# Reading a nanobody interface, edit by edit

The target is a bacterial Hpt domain-containing protein, possibly just one domain of it: MPRVTIDPDLADLVPGYLGNRRADVDRIGAALAVSDFATVRRLGHSMKGTGGGYGFDEITRLGGGIEDAALVTDADTVRALNSELAHYLAVVEVDYGAASVFPDRPS

The starting binder is a nanobody of 116 residues: EVQLQASGGGLVQAGGSLRLSCAASRSLSSLNSFGWYRQAPGKQRELVASIFIGGYTDYPDSVKGRFAISRDNAENTVYLQMNSLKPEDTAVYYCNTEDHSDREFWGQGTQVTVSS

Computed backbone of the complex, before any changes:
Amino acid sequence: MPRVTIDPDLADLVPGYLGNRRADVDRIGAALAVSDFATVRRLGHSMKGTGGGYGFDEITRLGGGIEDAALVTDADTVRALNSELAHYLAVVEVDYGAASVFPDRPS
Amino acid sequence: EVQLQASGGGLVQAGGSLRLSCAASRSLSSLNSFGWYRQAPGKQRELVASIFIGGYTDYPDSVKGRFAISRDNAENTVYLQMNSLKPEDTAVYYCNTEDHSDREFWGQGTQVTVSS
Repeated sequence: MPRVTIDPDLADLVPGYLGNRRADVDRIGAALAVSDFATVRRLGHSMKGTGGGYGFDEITRLGGGIEDAALVTDADTVRALNSELAHYLAVVEVDYGAASVFPDRPS
Repeated sequence: EVQLQASGGGLVQAGGSLRLSCAASRSLSSLNSFGWYRQAPGKQRELVASIFIGGYTDYPDSVKGRFAISRDNAENTVYLQMNSLKPEDTAVYYCNTEDHSDREFWGQGTQVTVSS
């Protein structure tokens, strides 16, 4: 199962962030149903930009792929990547790293 | 609710530089992203720079290498440094932001005019 270690300074924001990405899976599906690729592109762009900042490099990858597919109106690729995103969000486990409070130690 | 105030526009000769500022009414760390957009008369608004939580930046090819977005968390301000300006860069420039709930907020525009 994918596991991500997140900066503890972000701990309060991560559940909301992931919840919003789960809602994006539904929004992308709805936008595809009406051929609204502008919305798909915008949602993909936002995921691409925010994922790595929270520590979710996979969300950045999937968001970038969704954005790129939307630019060329490739609905099948958007659908496939959106399914990958839904699966990732269902199985990802999050650990919160602690800020180092120990003095430097010889390695 | 986030209020944004864009400033720093003006008239500049081709090849010149300007720095735009976008002051936010909330801490920048409470926001997921910032964008600079521009709109010339009769054209659609287009994104010219993005900066996201964590520092990732992105630019379209038309401005890449000439424009740089940055932020100053202590001043709650996002900047757009525009170098090597061309007449084609003439537009009204807007900043926007998205909060942690994915809501968008827009600043008023600032005019940039690049003369040949």

The site lies on the target's helices, running from Leu13, Tyr17, Asn20 and Arg21 through His45, Ser46, Lys48, Gly49, Thr50, Gly53 and Tyr54 to Glu67. All three nanobody loops reach it, CDR2 most extensively. Numbering is sequential along each chain, with no antibody scheme, and residues are the nanobody's unless marked as the target's.

All structures and binding outcomes here come from computation, and none has been measured. Each candidate is compared with the parent, the best design up to that point.

## 1. Positions 54 and 102

Q: Gly54 in CDR2 grazes target Gly53. Asp102 in CDR3 forms a salt bridge with target Arg21, though near target Asp24's like charge. What follows from Gly54 to Ala with Asp102 to Ser?

A: Computed binding drops sharply, and no reliable pose emerges. Serine cannot form the salt bridge, a plausible cost, but either edit could be responsible.

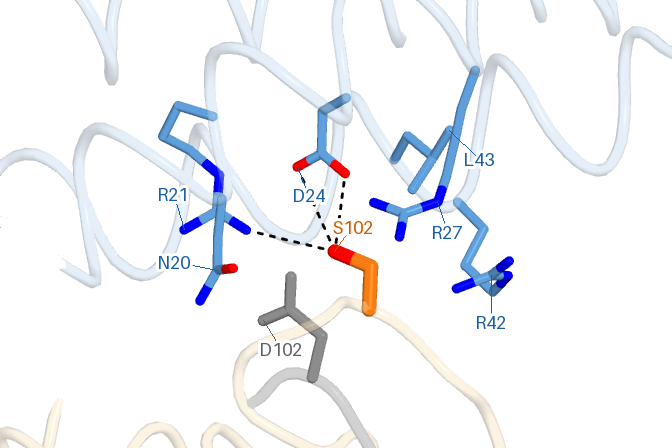
Asp102 to Ser near target Asn20, Arg21 and Asp24, with the old side chain gray, the new one orange and target residues blue. These views use one predicted model apiece and draw its polar contacts as dashes; the text counts only contacts that most of the models share.

## 2. Positions 52 and 54

Q: Phe52 in CDR2 rests on target His45 and Gly49. What about Phe52 to Trp, together with Gly54 to Ala?

A: This candidate is a poorer predicted binder. Trp52 also reaches target Ser46 and Thr50, and Ala54 makes a backbone hydrogen bond with target Gly49, but His100 loses its hydrogen bond to target Tyr54. Added bulk may disturb the fit elsewhere.

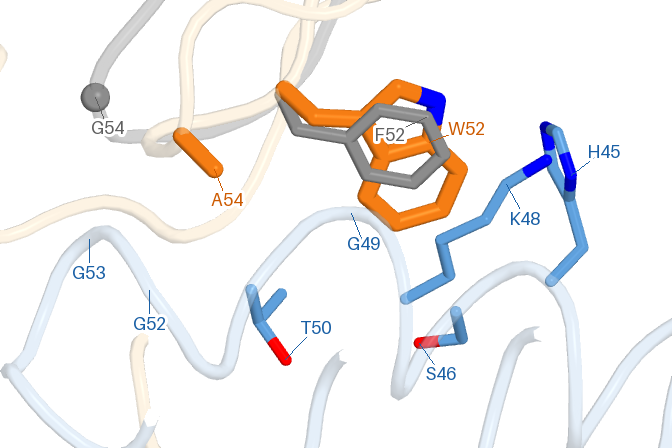
Phe52 to Trp and Gly54 to Ala beside target His45, Ser46, Gly49 and Thr50.

## 3. Position 58

Q: Asp58 in CDR2 forms a salt bridge with target Lys48. How does Asp58 to Tyr fare?

A: It is predicted to be very harmful, leaving the nanobody's placement uncertain. A neutral ring probably cannot replace the charge pair.

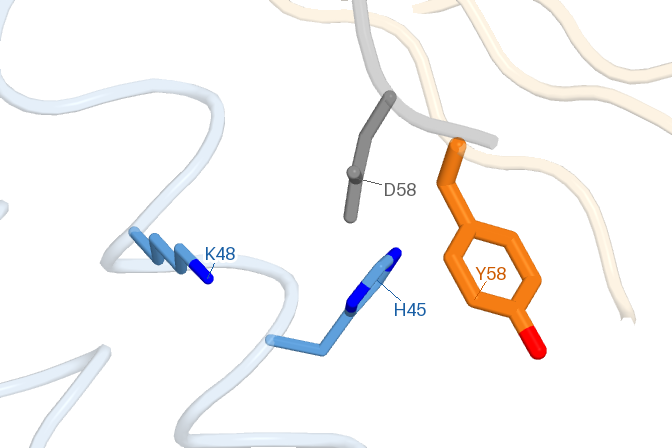
Asp58 to Tyr near target His45 and Lys48.

## 4. Position 32

Q: Asn32 in CDR1 touches target Thr50 and hydrogen-bonds to target Tyr54. What does Asn32 to Gly do?

A: Computed binding falls steeply, with no dependable pose. Glycine removes the amide side chain and may also loosen the loop.

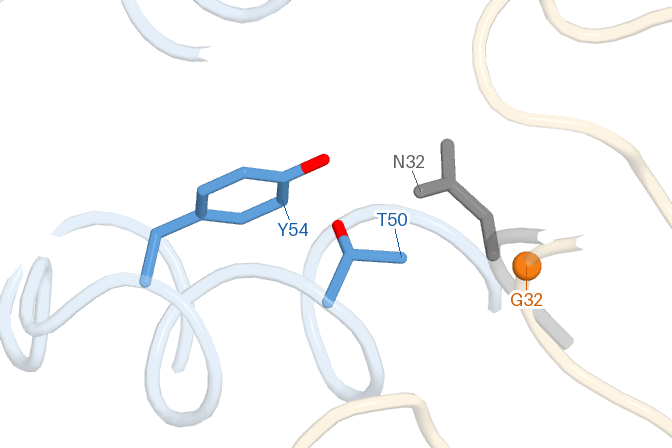
Asn32 to Gly near target Thr50 and Tyr54.

## 5. Positions 52 and 101

Q: Phe52 covers target His45 and Gly49, while Ser101 in CDR3 just brushes target Asn20. What of Phe52 to Met with Ser101 to Gly?

A: The result is a much poorer predicted binder with no settled pose. A flat ring may suit the exposed backbone at target Gly49 better than a flexible chain, though the two edits cannot be separated.

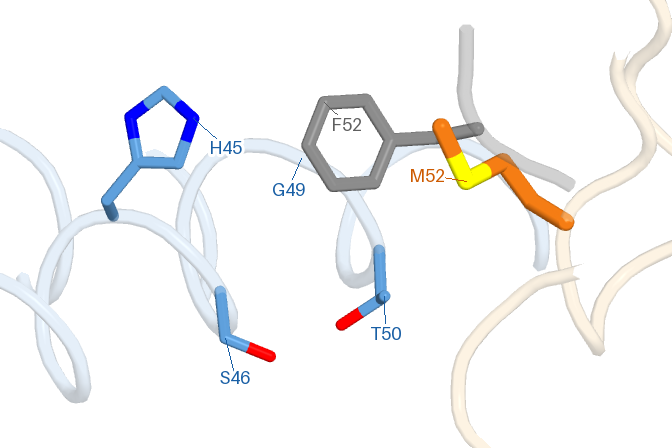
Phe52 to Met beside target His45, Ser46, Gly49 and Thr50.

## 6. Position 53

Q: Ile53 in CDR2 lies against target Thr50 and Tyr54. What happens with Ile53 to Pro?

A: The edit is predicted to be severely harmful, and no trustworthy complex forms. Proline has less reach and restricts the backbone, probably spoiling the hydrophobic fit.

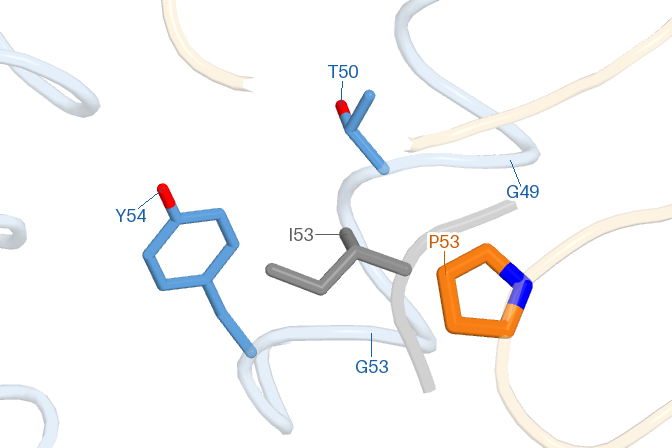
Ile53 to Pro near target Thr50 and Tyr54.

## 7. Positions 56 and 102

Q: Tyr56 in CDR2 leans on target Lys48 and Gly49, and Asp102 pairs with target Arg21. What comes of Tyr56 to Leu with Asp102 to Glu?

A: Computed binding goes up, and this candidate becomes the parent. Leu56 still covers target Gly49. Glu102 keeps the salt bridge, touches target Asn20 and no longer sits close to target Asp24, although His100 loses a backbone hydrogen bond to that asparagine. The longer acid may place its charge better, but neither edit is tested alone.

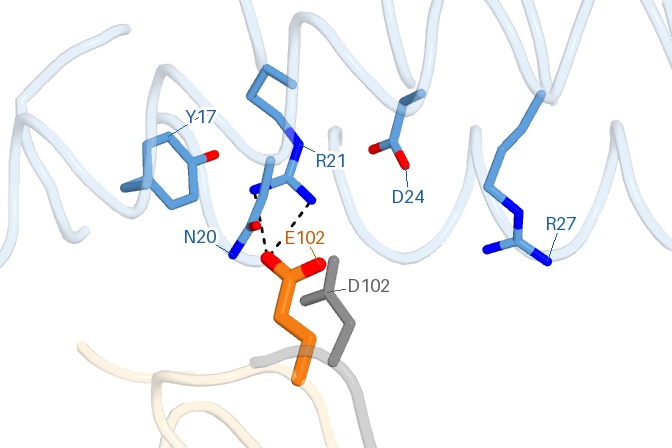
Asp102 to Glu among target Asn20, Arg21 and Asp24.

## 8. Positions 50 and 52

Q: Ser50 in CDR2 hydrogen-bonds to target His45, and Phe52 now spans target His45, Gly49 and Thr50. What about Ser50 to Arg with Phe52 to Leu?

A: The pair is predicted to be very harmful, and the pose is unresolved. Arginine may crowd the histidine, leucine may miss the ring's flat contact, or both.

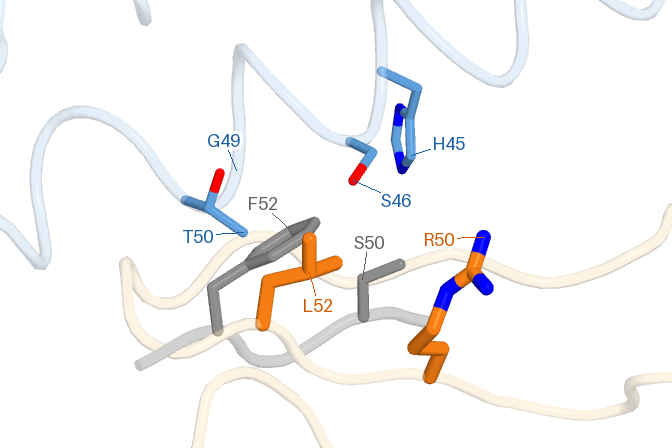
Ser50 to Arg and Phe52 to Leu near target His45, Gly49 and Thr50.

## 9. Position 58

Q: In this parent, Asp58 touches target His45 and pairs with target Lys48, near target Glu67's like charge. How does Asp58 to Tyr fare here?

A: Computed binding goes down. Tyr58 still touches the histidine, but the salt bridge and Ser50's hydrogen bond are gone. The charge pair seems worth more than relief from nearby repulsion.

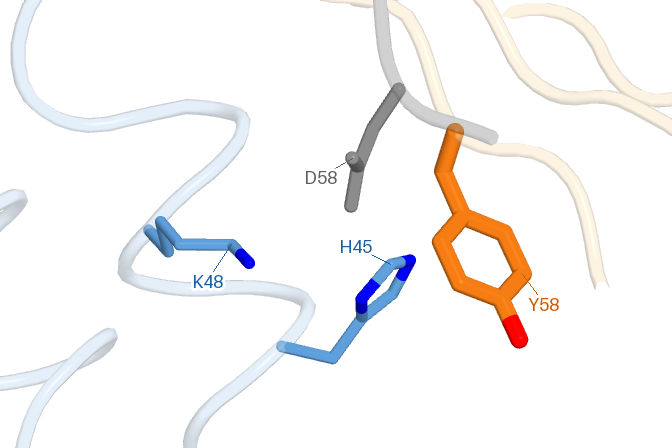
Asp58 to Tyr beside target His45 and Lys48.

## 10. Position 54

Q: Gly54 has only a glancing contact with target Gly53. What does Gly54 to Lys bring?

A: It gives a far poorer predicted binder. Lys54 forms salt bridges with target Asp7 and Asp9, but Phe52 leaves target His45, Leu56 leaves target Gly49, and His100 loses its bond to target Tyr54. The new pairs apparently come at the central contacts' expense.

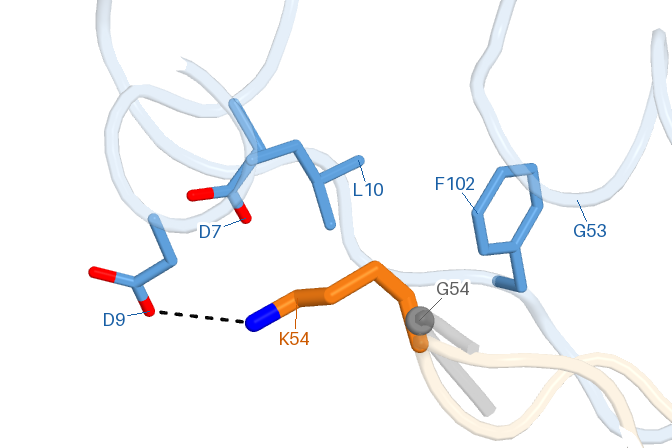
Gly54 to Lys near target Asp7, Asp9 and Leu10, with the old binder laid onto the new pose.

## 11. Positions 53 and 56

Q: Ile53 sits against target Tyr54, and Leu56 against target Gly49. What follows from Ile53 to Phe with Leu56 to Gln?

A: Computed binding plunges, and no credible pose is found. The ring may be too bulky or the amide too polar for this patch.

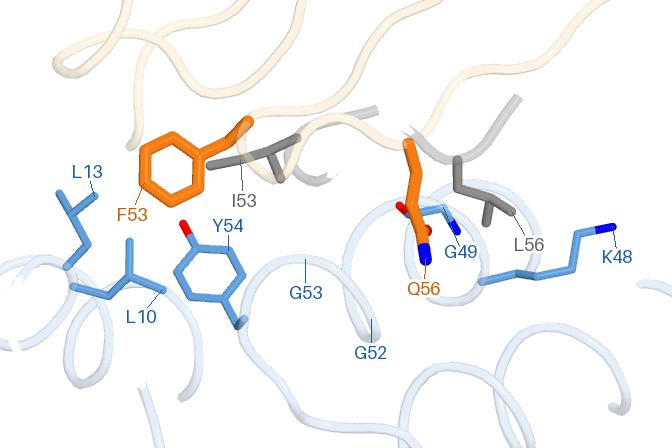
Ile53 to Phe and Leu56 to Gln around target Gly49, Gly53 and Tyr54.

## 12. Position 50

Q: Ser50 hydrogen-bonds to target His45. What is the effect of Ser50 to Asp?

A: The edit is predicted to be helpful and is carried forward. Asp50 keeps the bond, while Leu47 and Phe52 lose contact with the histidine. A carboxylate may be a stronger partner for it than a hydroxyl.

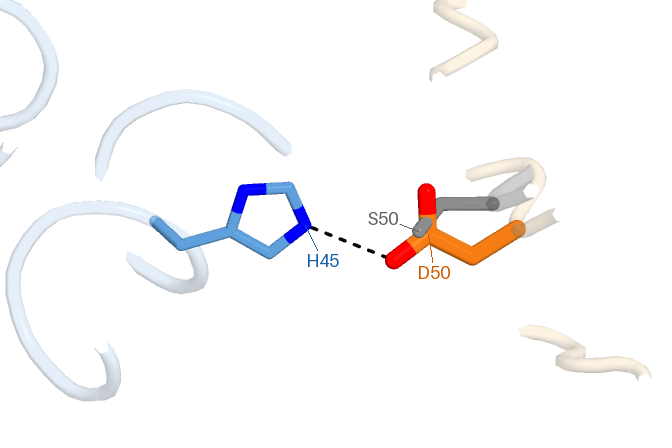
Ser50 to Asp beside target His45.

## 13. Position 53

Q: Ile53 now contacts target Gly53 and Tyr54. What about Ile53 to Asp?

A: This is a much poorer predicted binder. Asp53 finds no stable partner and the nanobody shifts: Asn32 loses its bond to target Tyr54, and Asp58 trades target Lys48 for target Arg41. A charge probably suits this largely nonpolar spot badly.

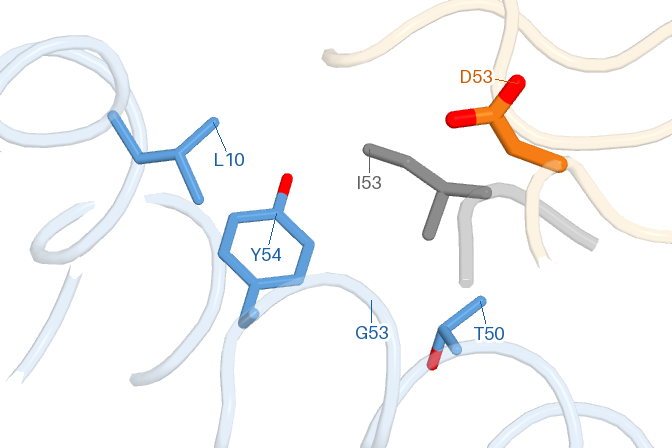
Ile53 to Asp near target Thr50, Gly53 and Tyr54.

## 14. Position 31

Q: Leu31 in CDR1 has no lasting contact with the target. What does Leu31 to Met do?

A: Computed binding rises, making this the new parent. Met31 has no lasting contact either, so the contacts do not explain the gain.

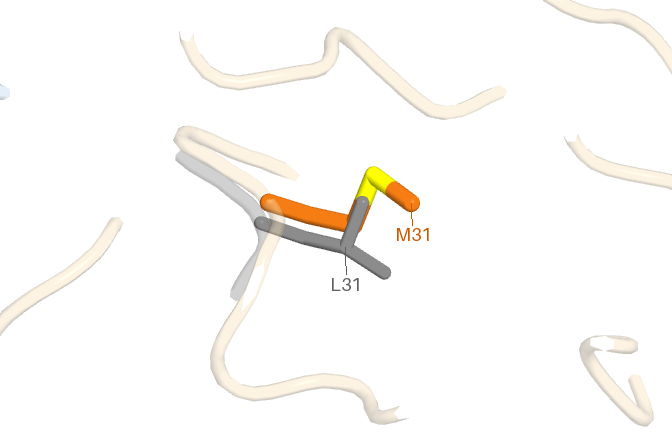
Leu31 to Met, with no target residue close enough to be drawn.

## 15. Position 54

Q: Gly54 still only skims target Gly53. How does Gly54 to Lys fare in this parent?

A: It is predicted to be strongly harmful. Lys54 touches target Gly53 and pairs with target Asp7, while Ile53 comes off target Thr50. The loop may need glycine's small size or backbone freedom.

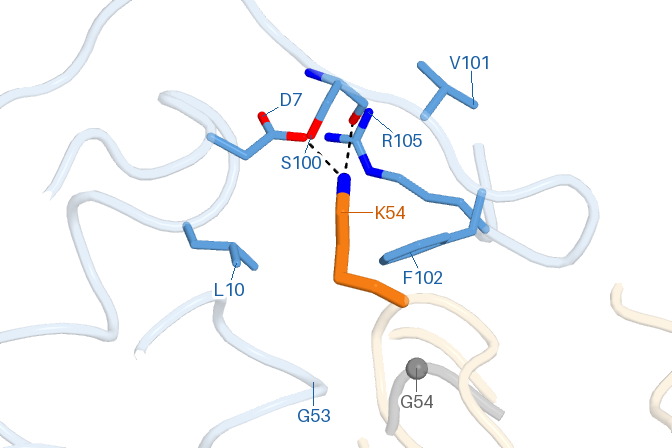
Gly54 to Lys near target Asp7, Leu10 and Gly53.

## 16. Position 52

Q: Phe52 lies across target His45, Gly49 and Thr50. What happens with Phe52 to Tyr?

A: Computed binding goes down a long way. Tyr52 keeps the first two contacts but misses target Thr50, and Asp58 loses its salt bridge. Even one added hydroxyl seems to upset the fit.

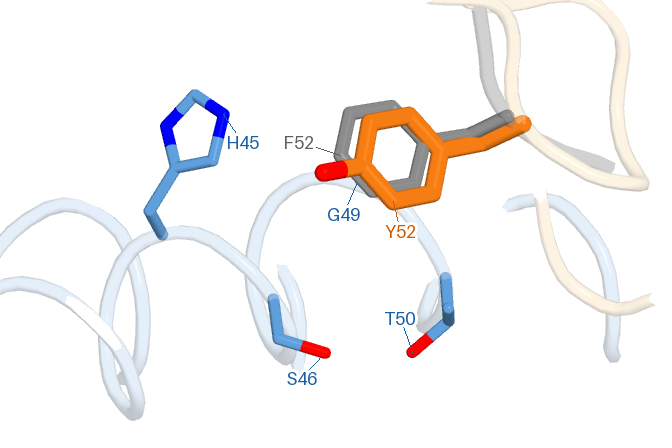
Phe52 to Tyr against target His45, Gly49 and Thr50.

## 17. Positions 50 and 58

Q: Asp50 hydrogen-bonds to target His45, and Asp58 pairs with target Lys48. What of Asp50 to Tyr with Asp58 to Glu?

A: The candidate is a far poorer predicted binder. Tyr50 makes no stable contact, and Glu58 bonds to the histidine instead of the lysine. His100 and Glu102 also lose hydrogen bonds. Larger side chains may fit badly here, though neither edit is isolated.

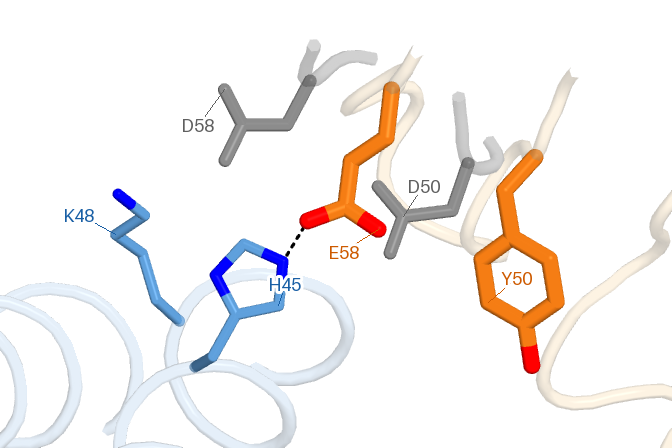
Asp50 to Tyr and Asp58 to Glu near target His45 and Lys48.

## 18. Position 53

Q: Ile53 rests on target Thr50 and Tyr54. What does Ile53 to Pro do in this parent?

A: Computed binding falls heavily. Pro53 merely grazes target Gly49, the nanobody moves, and Asp58's salt bridge breaks. Isoleucine probably helps hold the whole loop in position.

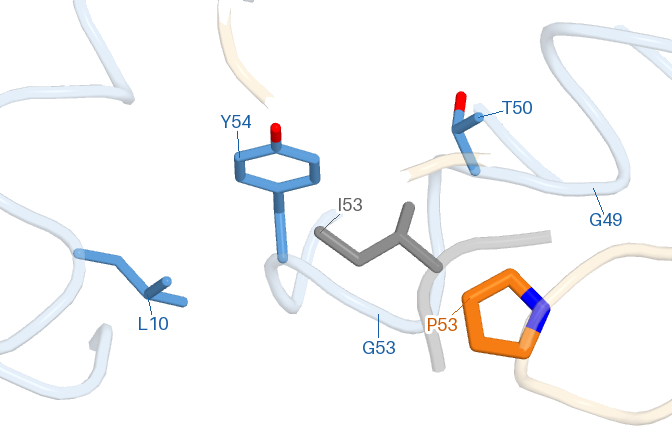
Ile53 to Pro near target Gly49, Thr50 and Tyr54.

## 19. Positions 56 and 101

Q: Leu56 covers target Gly49, and Ser101 lightly touches target Asn20. What about Leu56 to Ile with Ser101 to Arg?

A: Together they are predicted to be harmful. Ile56 only brushes target Lys48 and Gly49, and Arg101 finds no steady partner. Branching nearer the backbone may weaken the packing at 56, but arginine could also contribute.

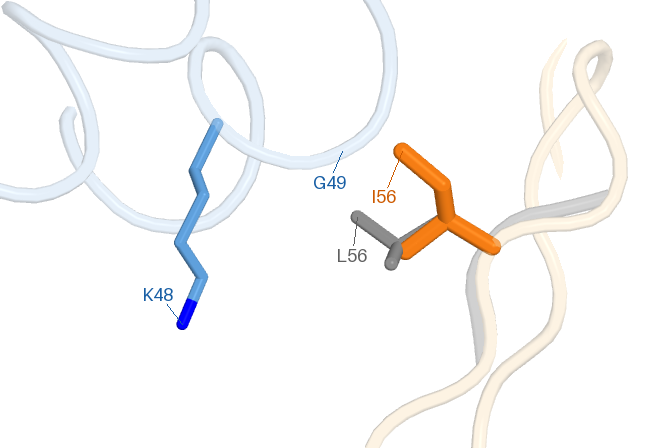
Leu56 to Ile near target Lys48 and Gly49.

## The resulting design

The best design is candidate 14, which carries Leu31 to Met, Ser50 to Asp, Tyr56 to Leu and Asp102 to Glu. It is a far better predicted binder than the start, with a confidently modelled interface.

Its sequence is: EVQLQASGGGLVQAGGSLRLSCAASRSLSSMNSFGWYRQAPGKQRELVADIFIGGLTDYPDSVKGRFAISRDNAENTVYLQMNSLKPEDTAVYYCNTEDHSEREFWGQGTQVTVSS

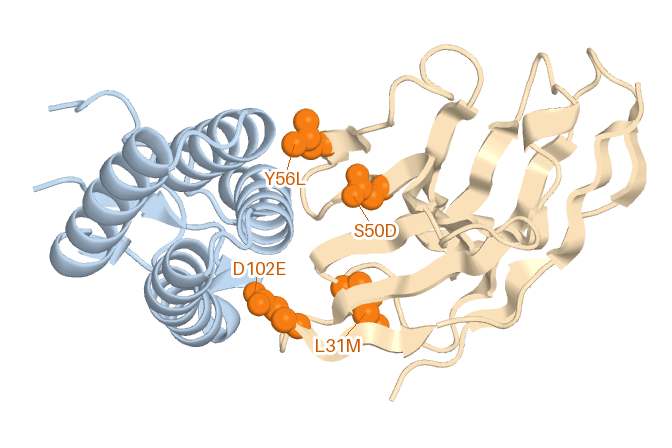
The final complex, with the target pale blue, the binder pale orange and side chains that differ from the start as orange spheres.

## What this target wants from a binder

The predictions favor a close-fitting hydrophobic center: Phe52 over target His45, Gly49 and Thr50, Ile53 against target Thr50 and Tyr54, and Leu56 on target Gly49, with glycine kept at 54.

Around that center they favor three acids: Asp50 for target His45, Asp58 for target Lys48, and Glu102 for target Asn20 and Arg21. Asn32 and His100 supply hydrogen bonds to target Tyr54, and His100 also touches target Leu13. Met31 is favored for reasons the contacts leave open.

They argue against replacing Phe52, even with tyrosine, and against proline or aspartate at 53, lysine at 54, glycine at 32 and tyrosine at 58. Large residues at 50 also look unfavorable, though they appear only in paired edits. New contacts offer little predicted benefit when they displace the central ones.